The target is methylated-DNA--[protein]-cysteine S-methyltransferase from Thermovirga, or possibly one domain of it: MVKLKVIPENTQLAKCCLSSSLGTWWVVWSDEGIVRTTTTNDERFRSIQESNPPDWLKCAWRDFWNGHKVDVVFCAYKKPQPFTMKVYETVYSIPFGSTLTYKEVAYLAGNVRASRAVGTIMRSNPWALFVPCHRVVGSDGSMRGYGGPEGIELKKALLAFERTLRLDN

The starting binder is a nanobody, numbered sequentially along its chain: QVQLQESGGGLVQPGGSLRLSCAASGSTISNNNVGWYRQVPGKERELVATISSDGTTNFADSARGRFTISRGNAKNTVYLQMNNLKPEDTAVYYCWSFSLRPGGPKTWGQGTQVTVSS

Computed backbone of the complex, before any changes:
Amino acid sequence: MVKLKVIPENTQLAKCCLSSSLGTWWVVWSDEGIVRTTTTNDERFRSIQESNPPDWLKCAWRDFWNGHKVDVVFCAYKKPQPFTMKVYETVYSIPFGSTLTYKEVAYLAGNVRASRAVGTIMRSNPWALFVPCHRVVGSDGSMRGYGGPEGIELKKALLAFERTLRLDN
Amino acid sequence: QVQLQESGGGLVQPGGSLRLSCAASGSTISNNNVGWYRQVPGKERELVATISSDGTTNFADSARGRFTISRGNAKNTVYLQMNNLKPEDTAVYYCWSFSLRPGGPKTWGQGTQVTVSS
Repeated sequence: MVKLKVIPENTQLAKCCLSSSLGTWWVVWSDEGIVRTTTTNDERFRSIQESNPPDWLKCAWRDFWNGHKVDVVFCAYKKPQPFTMKVYETVYSIPFGSTLTYKEVAYLAGNVRASRAVGTIMRSNPWALFVPCHRVVGSDGSMRGYGGPEGIELKKALLAFERTLRLDN
Repeated sequence: QVQLQESGGGLVQPGGSLRLSCAASGSTISNNNVGWYRQVPGKERELVATISSDGTTNFADSARGRFTISRGNAKNTVYLQMNNLKPEDTAVYYCWSFSLRPGGPKTWGQGTQVTVSS
């Protein structure tokens, strides 16, 4: 179940850069949970002080890259619309090494006509990796999202990593 | 071992009904997301129905109003009730659920043939 907390705009934030076998990631957090995960040190967070990650974030990072279910709180500045929350819940339920199509997510989230909206929601996902939007693919296996061609290659790499680690475990 | 087995297919006349079953063995599919696909040879699989972990059901336009999907209470089974069947419903029907082993792929059944013919 997605644990979501709405935080005020003036909430104290911190950020850090975390390494993985697939490159470097930026994580922004508050004392309530994860605010954002991204591959870039976004301009919107430039003034946020870099700090060592708290133990719960270190554990979450390790658990994700070892293929375990990650149990963290996600922070948002506004409560997502009900359909958006159902999409996040559906995507969060996708096991490591598995995928759903955009259409499957739309059906499971309660709107059979909403495959494009699912795609938009995945592109806007603030909590990459932890809400695993990389596990959502086109019905023909085609890749969309992740910010264009470079993001598509990262999505392919994430899926390949997950398949490989699943086979080893 | 975790397996899904479809059953309940067969030959039926137009306007008839069938109830397909997706039974799991080796673990529970209670509260899992479950879906039904159908496939006509030479064509892409079509998603026809889903039941989500919270009980939400959804159907393709081609099935809406004619099909219902439900869980068996104590039977570790998901049912697809198909009413008012039409020749275009002729296909092999597959159920799926997520793998019940950590890190596994979706689990699929072997399929059950539905033939609607006058």

The site includes the target's helical residues E104, Y107 and L108, and loop residues such as P95, F96, L100, V112 and R113. The nanobody meets it with all three CDR loops and part of its framework. All structures and binding changes here are computed predictions, not observations.

Every mutation is in the binder. Each mutant is built on and compared with the reference, the best design so far, which at first is the starting nanobody.

Problem: The binder's K106, in CDR3, forms a salt bridge with target E104. What does K106Q do?

Solution: Predicted binding is much weaker, and the mutant has no reliable pose. Glutamine can hydrogen bond but is uncharged, so losing the charge pair is the likely cause. K106 stays.

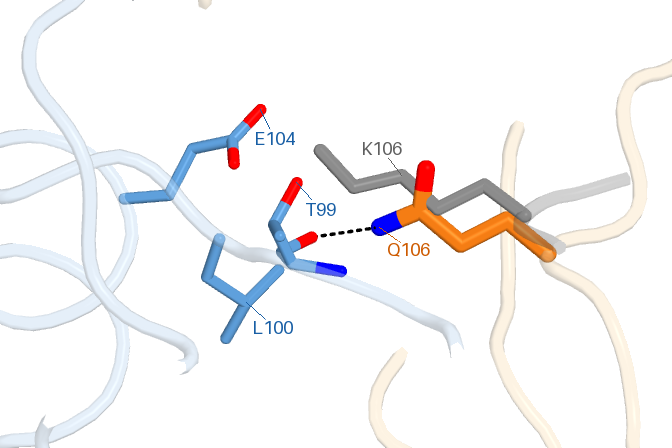
K106Q near target T99, L100 and E104, with the old side chain gray, the new one orange and target residues blue. Here and below, any dashes link polar atoms that lie close in one sampled model; the description keeps to bonds found in a majority of the models.

Problem: In CDR2, S52 rests on target L108, while N58 hydrogen bonds to the backbone of target Y107 and packs against Y107, G110 and V112. P102, in CDR3, has no lasting contact. How do S52T, N58S and P102G fare together?

Solution: Predicted binding is stronger, and this mutant becomes the reference. T52 still meets target L108, S58 keeps both interactions with Y107 while giving up G110 and V112, and G102 grazes P95. A better CDR2 fit or a more flexible CDR3 might help, but no single mutation can be credited.

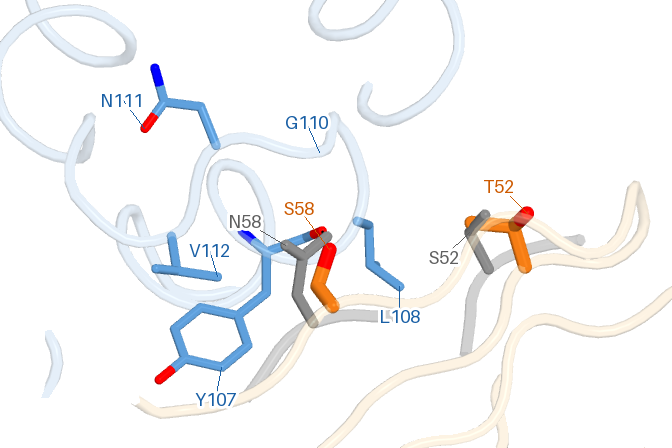
N58S and S52T beside target Y107, L108, G110 and V112.

Problem: N33, in CDR1, lies against target L108. In CDR3, S99 brushes target S93 and P95, and K106 packs on L100 while pairing with E104. What follows from N33L, S99M and K106H?

Solution: The combination is predicted to be very harmful, with no dependable pose, and is dropped. Histidine is shorter than lysine and mostly neutral, so it probably cannot sustain the salt bridge, though the other mutations may contribute.

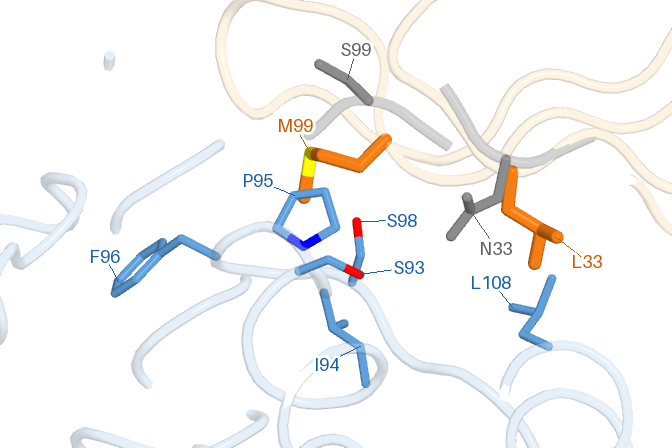
N33L and S99M, laid onto the reference pose, near target S93, P95 and L108.

Problem: In CDR2, T50 packs against target Y107 and L108, and F59 just reaches Y107 and V112. G103, in CDR3, grazes target R166. What is the effect of T50V, F59V and G103Y?

Solution: The set is predicted to be harmless but brings no clear gain, so the reference stands. Both valines keep the earlier contacts, Y103 packs against target R166, and the binder's A60 now rests on target Y107. Valine's resemblance to threonine in shape may preserve the fit at 50, although opposing effects could also cancel.

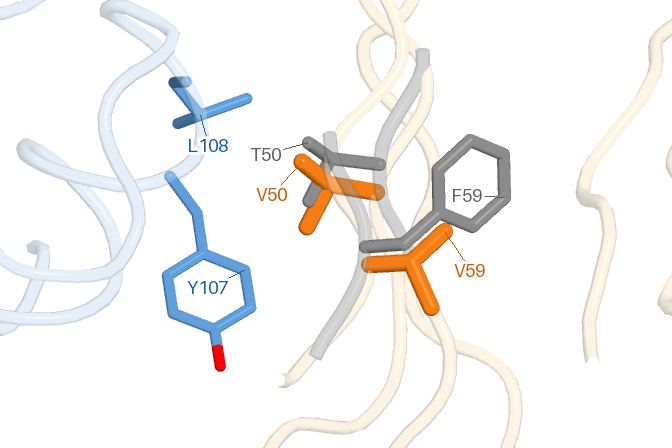
T50V and F59V beside target Y107 and L108.

Problem: D54, in CDR2, lightly touches target K86. In CDR3, S99 skims target S93 and P95, and P105 skims S98 and R166. What happens with D54Y, S99V and P105G?

Solution: Predicted binding is far weaker, no trustworthy pose emerges, and the mutant is discarded. Such light contacts do not explain the loss. Exchanging a rigid proline for glycine may loosen CDR3, but its effect is not isolated.

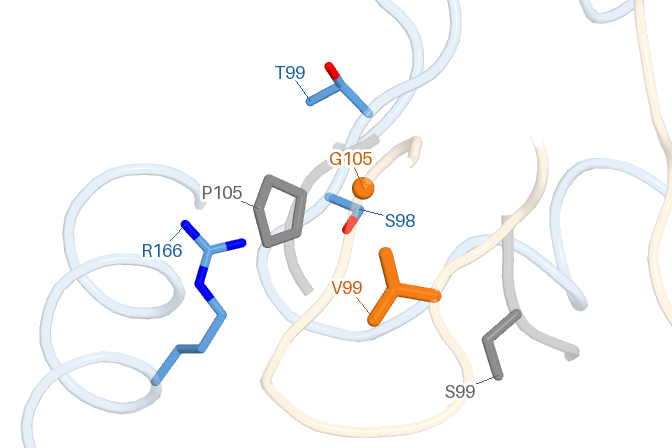
S99V and P105G, laid onto the reference pose, near target S98, T99 and R166.

Problem: The binder's S58 packs against target Y107 and hydrogen bonds to its backbone. How does S58E compare?

Solution: It is predicted to be very harmful, so serine stays. E58 lies against target G110 and V112 and loses both interactions with Y107. Glutamate is probably too long for that spot and, unlike serine, cannot donate a hydrogen bond to a backbone carbonyl.

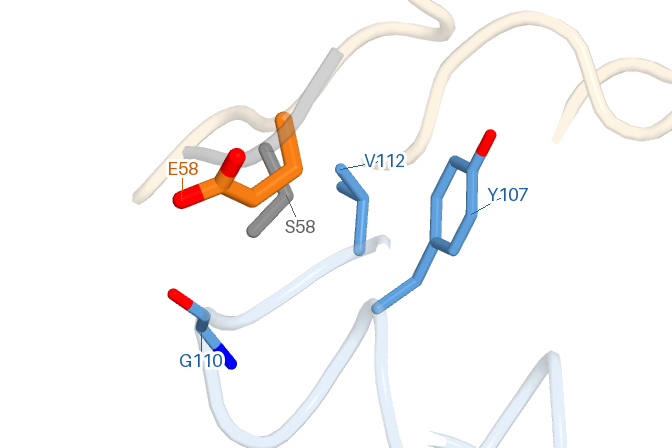
S58E with target Y107, G110 and V112.

Problem: The binder's K106 rests on target L100 and forms a salt bridge with E104. What does K106R do?

Solution: Predicted binding is stronger, and R106 enters the reference. The salt bridge persists, although position 106 no longer packs on target L100 and the binder's W96 stops packing on target E104. Arginine's broad, positively charged tip may engage the carboxylate better than lysine does.

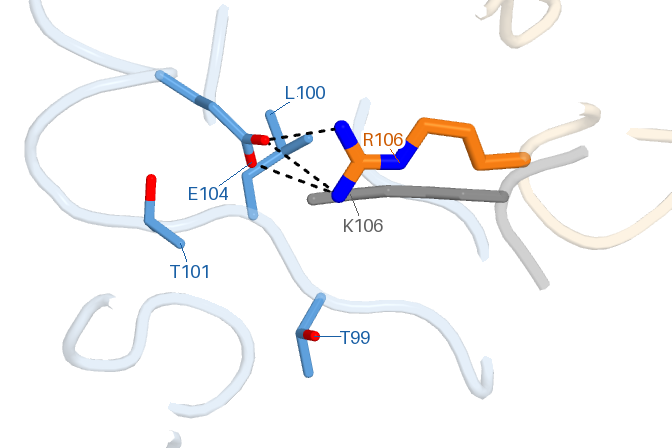
K106R with target T99, L100, T101 and E104.

Problem: The binder's T52 contacts target L108, S58 holds Y107 by a hydrogen bond and packing, and R106 pairs with E104. What comes of T52N, S58N and R106G?

Solution: Together they are predicted to be very harmful, yield no reliable pose, and are not kept. Asparagine at 58 is compatible with the starting complex, so suspicion falls more on glycine removing the salt bridge, though T52N may also matter.

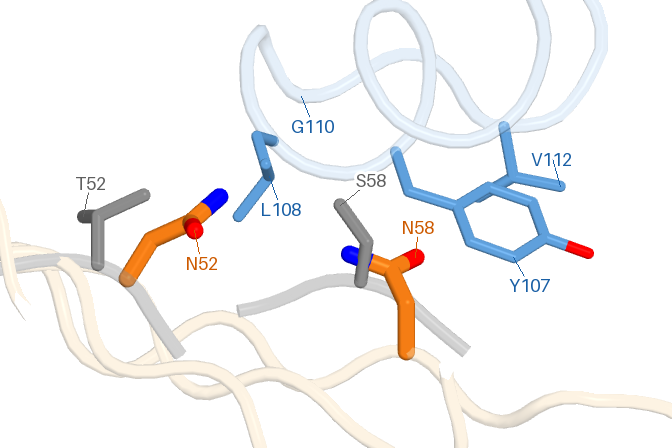
S58N and T52N near target Y107, L108, G110 and V112.

Problem: The binder's S58 is hydrogen bonded to and packed against target Y107. In CDR3, G103 now has no steady contact, and G104 brushes target P95, S98 and R166. How do S58T, G103L and G104E fare?

Solution: Predicted binding is much weaker, and the reference is unchanged. T58 keeps both interactions with target Y107 and adds V112, L103 finds no steady partner, and E104 of the binder grazes only target P95. The contacts give no clear explanation; replacing two adjacent glycines might strain the loop.

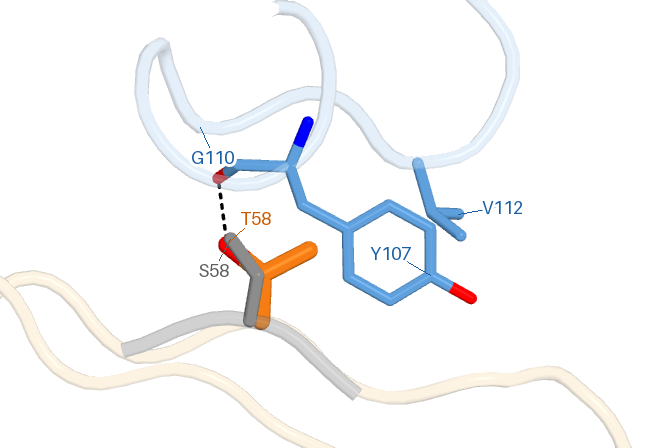
S58T with target Y107, G110 and V112.

Problem: The binder's T52 sits against target L108. What is the effect of T52D?

Solution: This mutation is predicted to be very harmful and leaves no credible pose, so threonine stays. Pressing a carboxylate against leucine probably strips away water without supplying a polar partner, a cost much smaller for neutral serine or threonine.

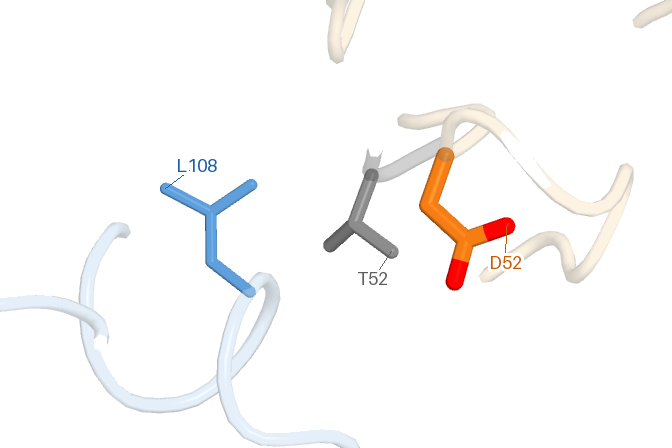
T52D beside target L108.

Problem: T56, in CDR2, only just reaches target G110. What does T56H do?

Solution: Predicted binding is weaker, and the mutation is dropped. H56 packs against target G110, but the binder's W96 loses a contact it has with target L108 in the reference. The larger ring may nudge the nanobody out of its preferred position.

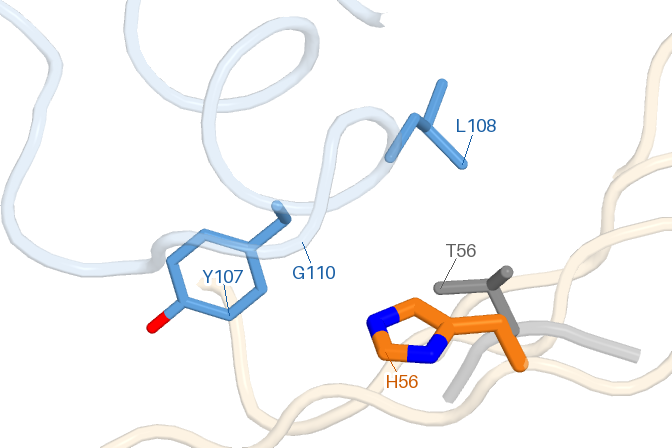
T56H near target Y107, L108 and G110.

Problem: The binder's S58 lies on target Y107 and hydrogen bonds to its backbone. What happens with S58R?

Solution: Predicted binding is far weaker, with no dependable pose, and S58 remains. Long side chains of either charge do badly here, which suggests that size matters more than the sign of the charge.

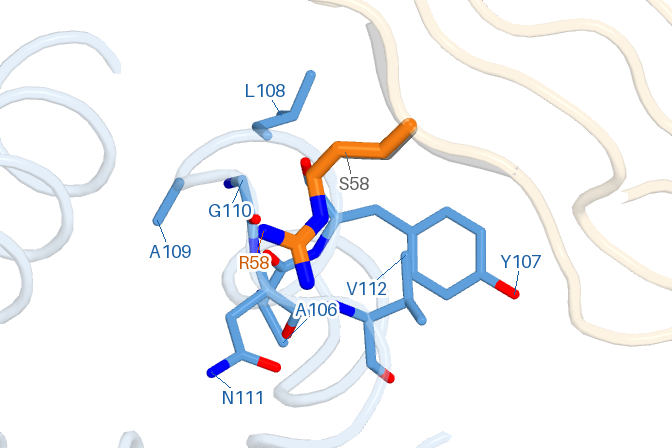
S58R, laid onto the reference pose, beside the target stretch from A106 to V112.

Problem: The binder's S58 grips target Y107. In CDR3, F98 packs against target S93, P95, L100 and L108, while G104 skims P95, S98 and R166. What follows from S58V, F98L and G104S?

Solution: The trio is predicted to be very harmful, gives no reliable pose, and is discarded. Valine lacks the hydrogen-bonding hydroxyl, leucine covers less surface than phenylalanine, and serine restricts the backbone more than glycine. Any of these could be responsible.

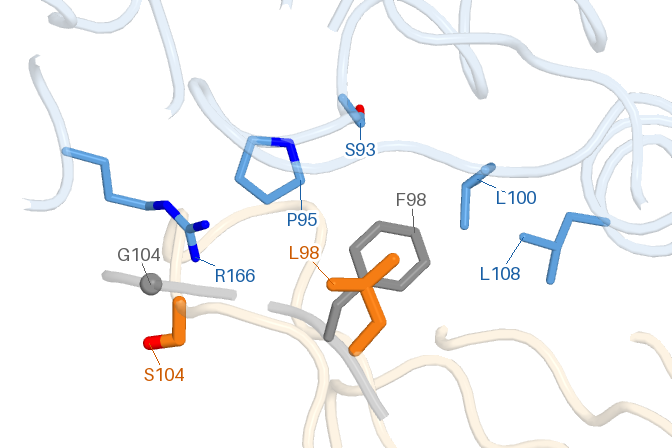
F98L and G104S near target S93, P95, L100, L108 and R166.

Problem: The binder's R106 makes a salt bridge with target E104. How does R106Y compare?

Solution: Predicted binding is much weaker and no convincing pose is found, so arginine stays. Tyrosine offers bulk and a hydroxyl but no charge. As with glutamine, the result points to a need for a positive group here.

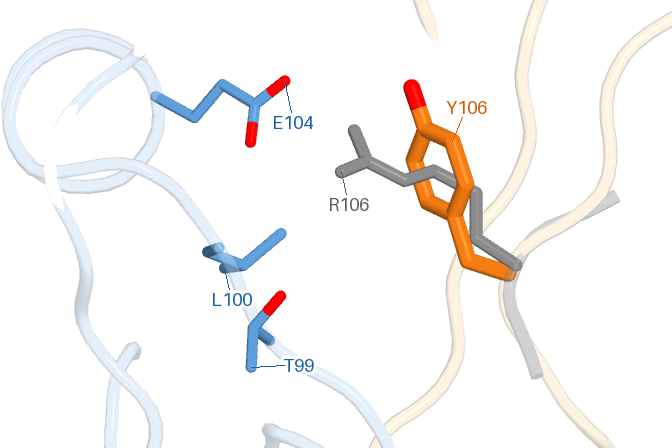
R106Y, laid onto the reference pose, near target T99, L100 and E104.

Problem: The binder's F59 makes glancing contact with target Y107 and V112. What does F59W do?

Solution: It is predicted to be harmful and is not kept. W59 touches the same residues just as lightly, so the contacts do not account for the loss. The larger ring may fit less well within the nanobody itself.

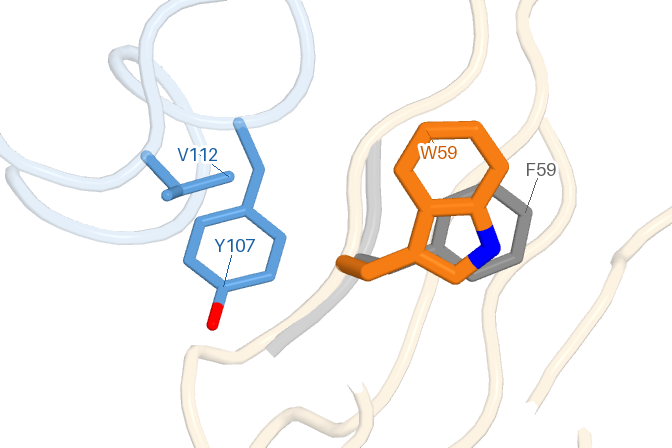
F59W with target Y107 and V112.

Problem: The binder's G103, in CDR3, has no lasting contact with the target. What is the effect of G103A?

Solution: Predicted binding is much stronger, and this mutant becomes the reference. A103 only grazes target P95 and F96, but neighboring G104 gains a backbone-to-backbone hydrogen bond with target F96. The binder's W96 and R106 now pack on target L100, with W96 leaving L108. Alanine may steer the loop into a better-fitting shape. The earlier mutants with tyrosine or leucine here show no such gain, though both carry other mutations.

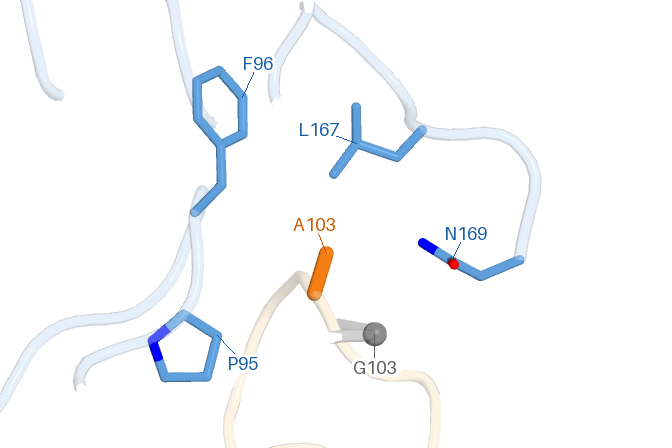
G103A, with the old binder laid onto the new pose, near target P95, F96, L167 and N169.

The best design carries S52T, N58S, P102G, G103A and K106R. Its modelled interface is confident, and its predicted binding is much stronger than at the start: QVQLQESGGGLVQPGGSLRLSCAASGSTISNNNVGWYRQVPGKERELVATITSDGTTSFADSARGRFTISRGNAKNTVYLQMNNLKPEDTAVYYCWSFSLRGAGPRTWGQGTQVTVSS

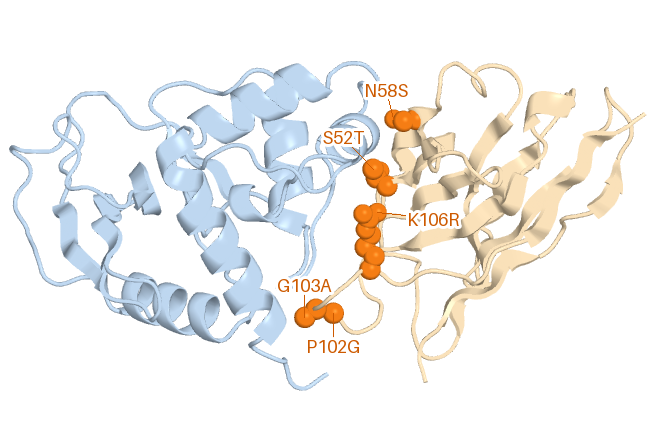
The final complex, with the target pale blue, the binder pale orange and side chains that differ from the start as orange spheres.

The predictions favor a positive side chain at binder position 106 to pair with target E104, with arginine ahead of lysine. Framework Y37 also hydrogen bonds to target E104, and D61 pairs with target R113, although neither binder residue is tested by mutation.

Against target Y107 and L108, they favor compact, uncharged residues: a small hydrogen-bonding side chain such as serine at binder position 58 and threonine at 52, supported by N33, L47 and T50. In CDR3, the favored design keeps aromatic W96 and F98 on the nonpolar patch around target L100. It has alanine at 103 and glycine at 104, whose backbone bonds to target F96.

The changes to avoid, according to the predictions, are neutral residues at binder position 106, aspartate at 52, long charged side chains at 58, and extra bulk at 56 or 59.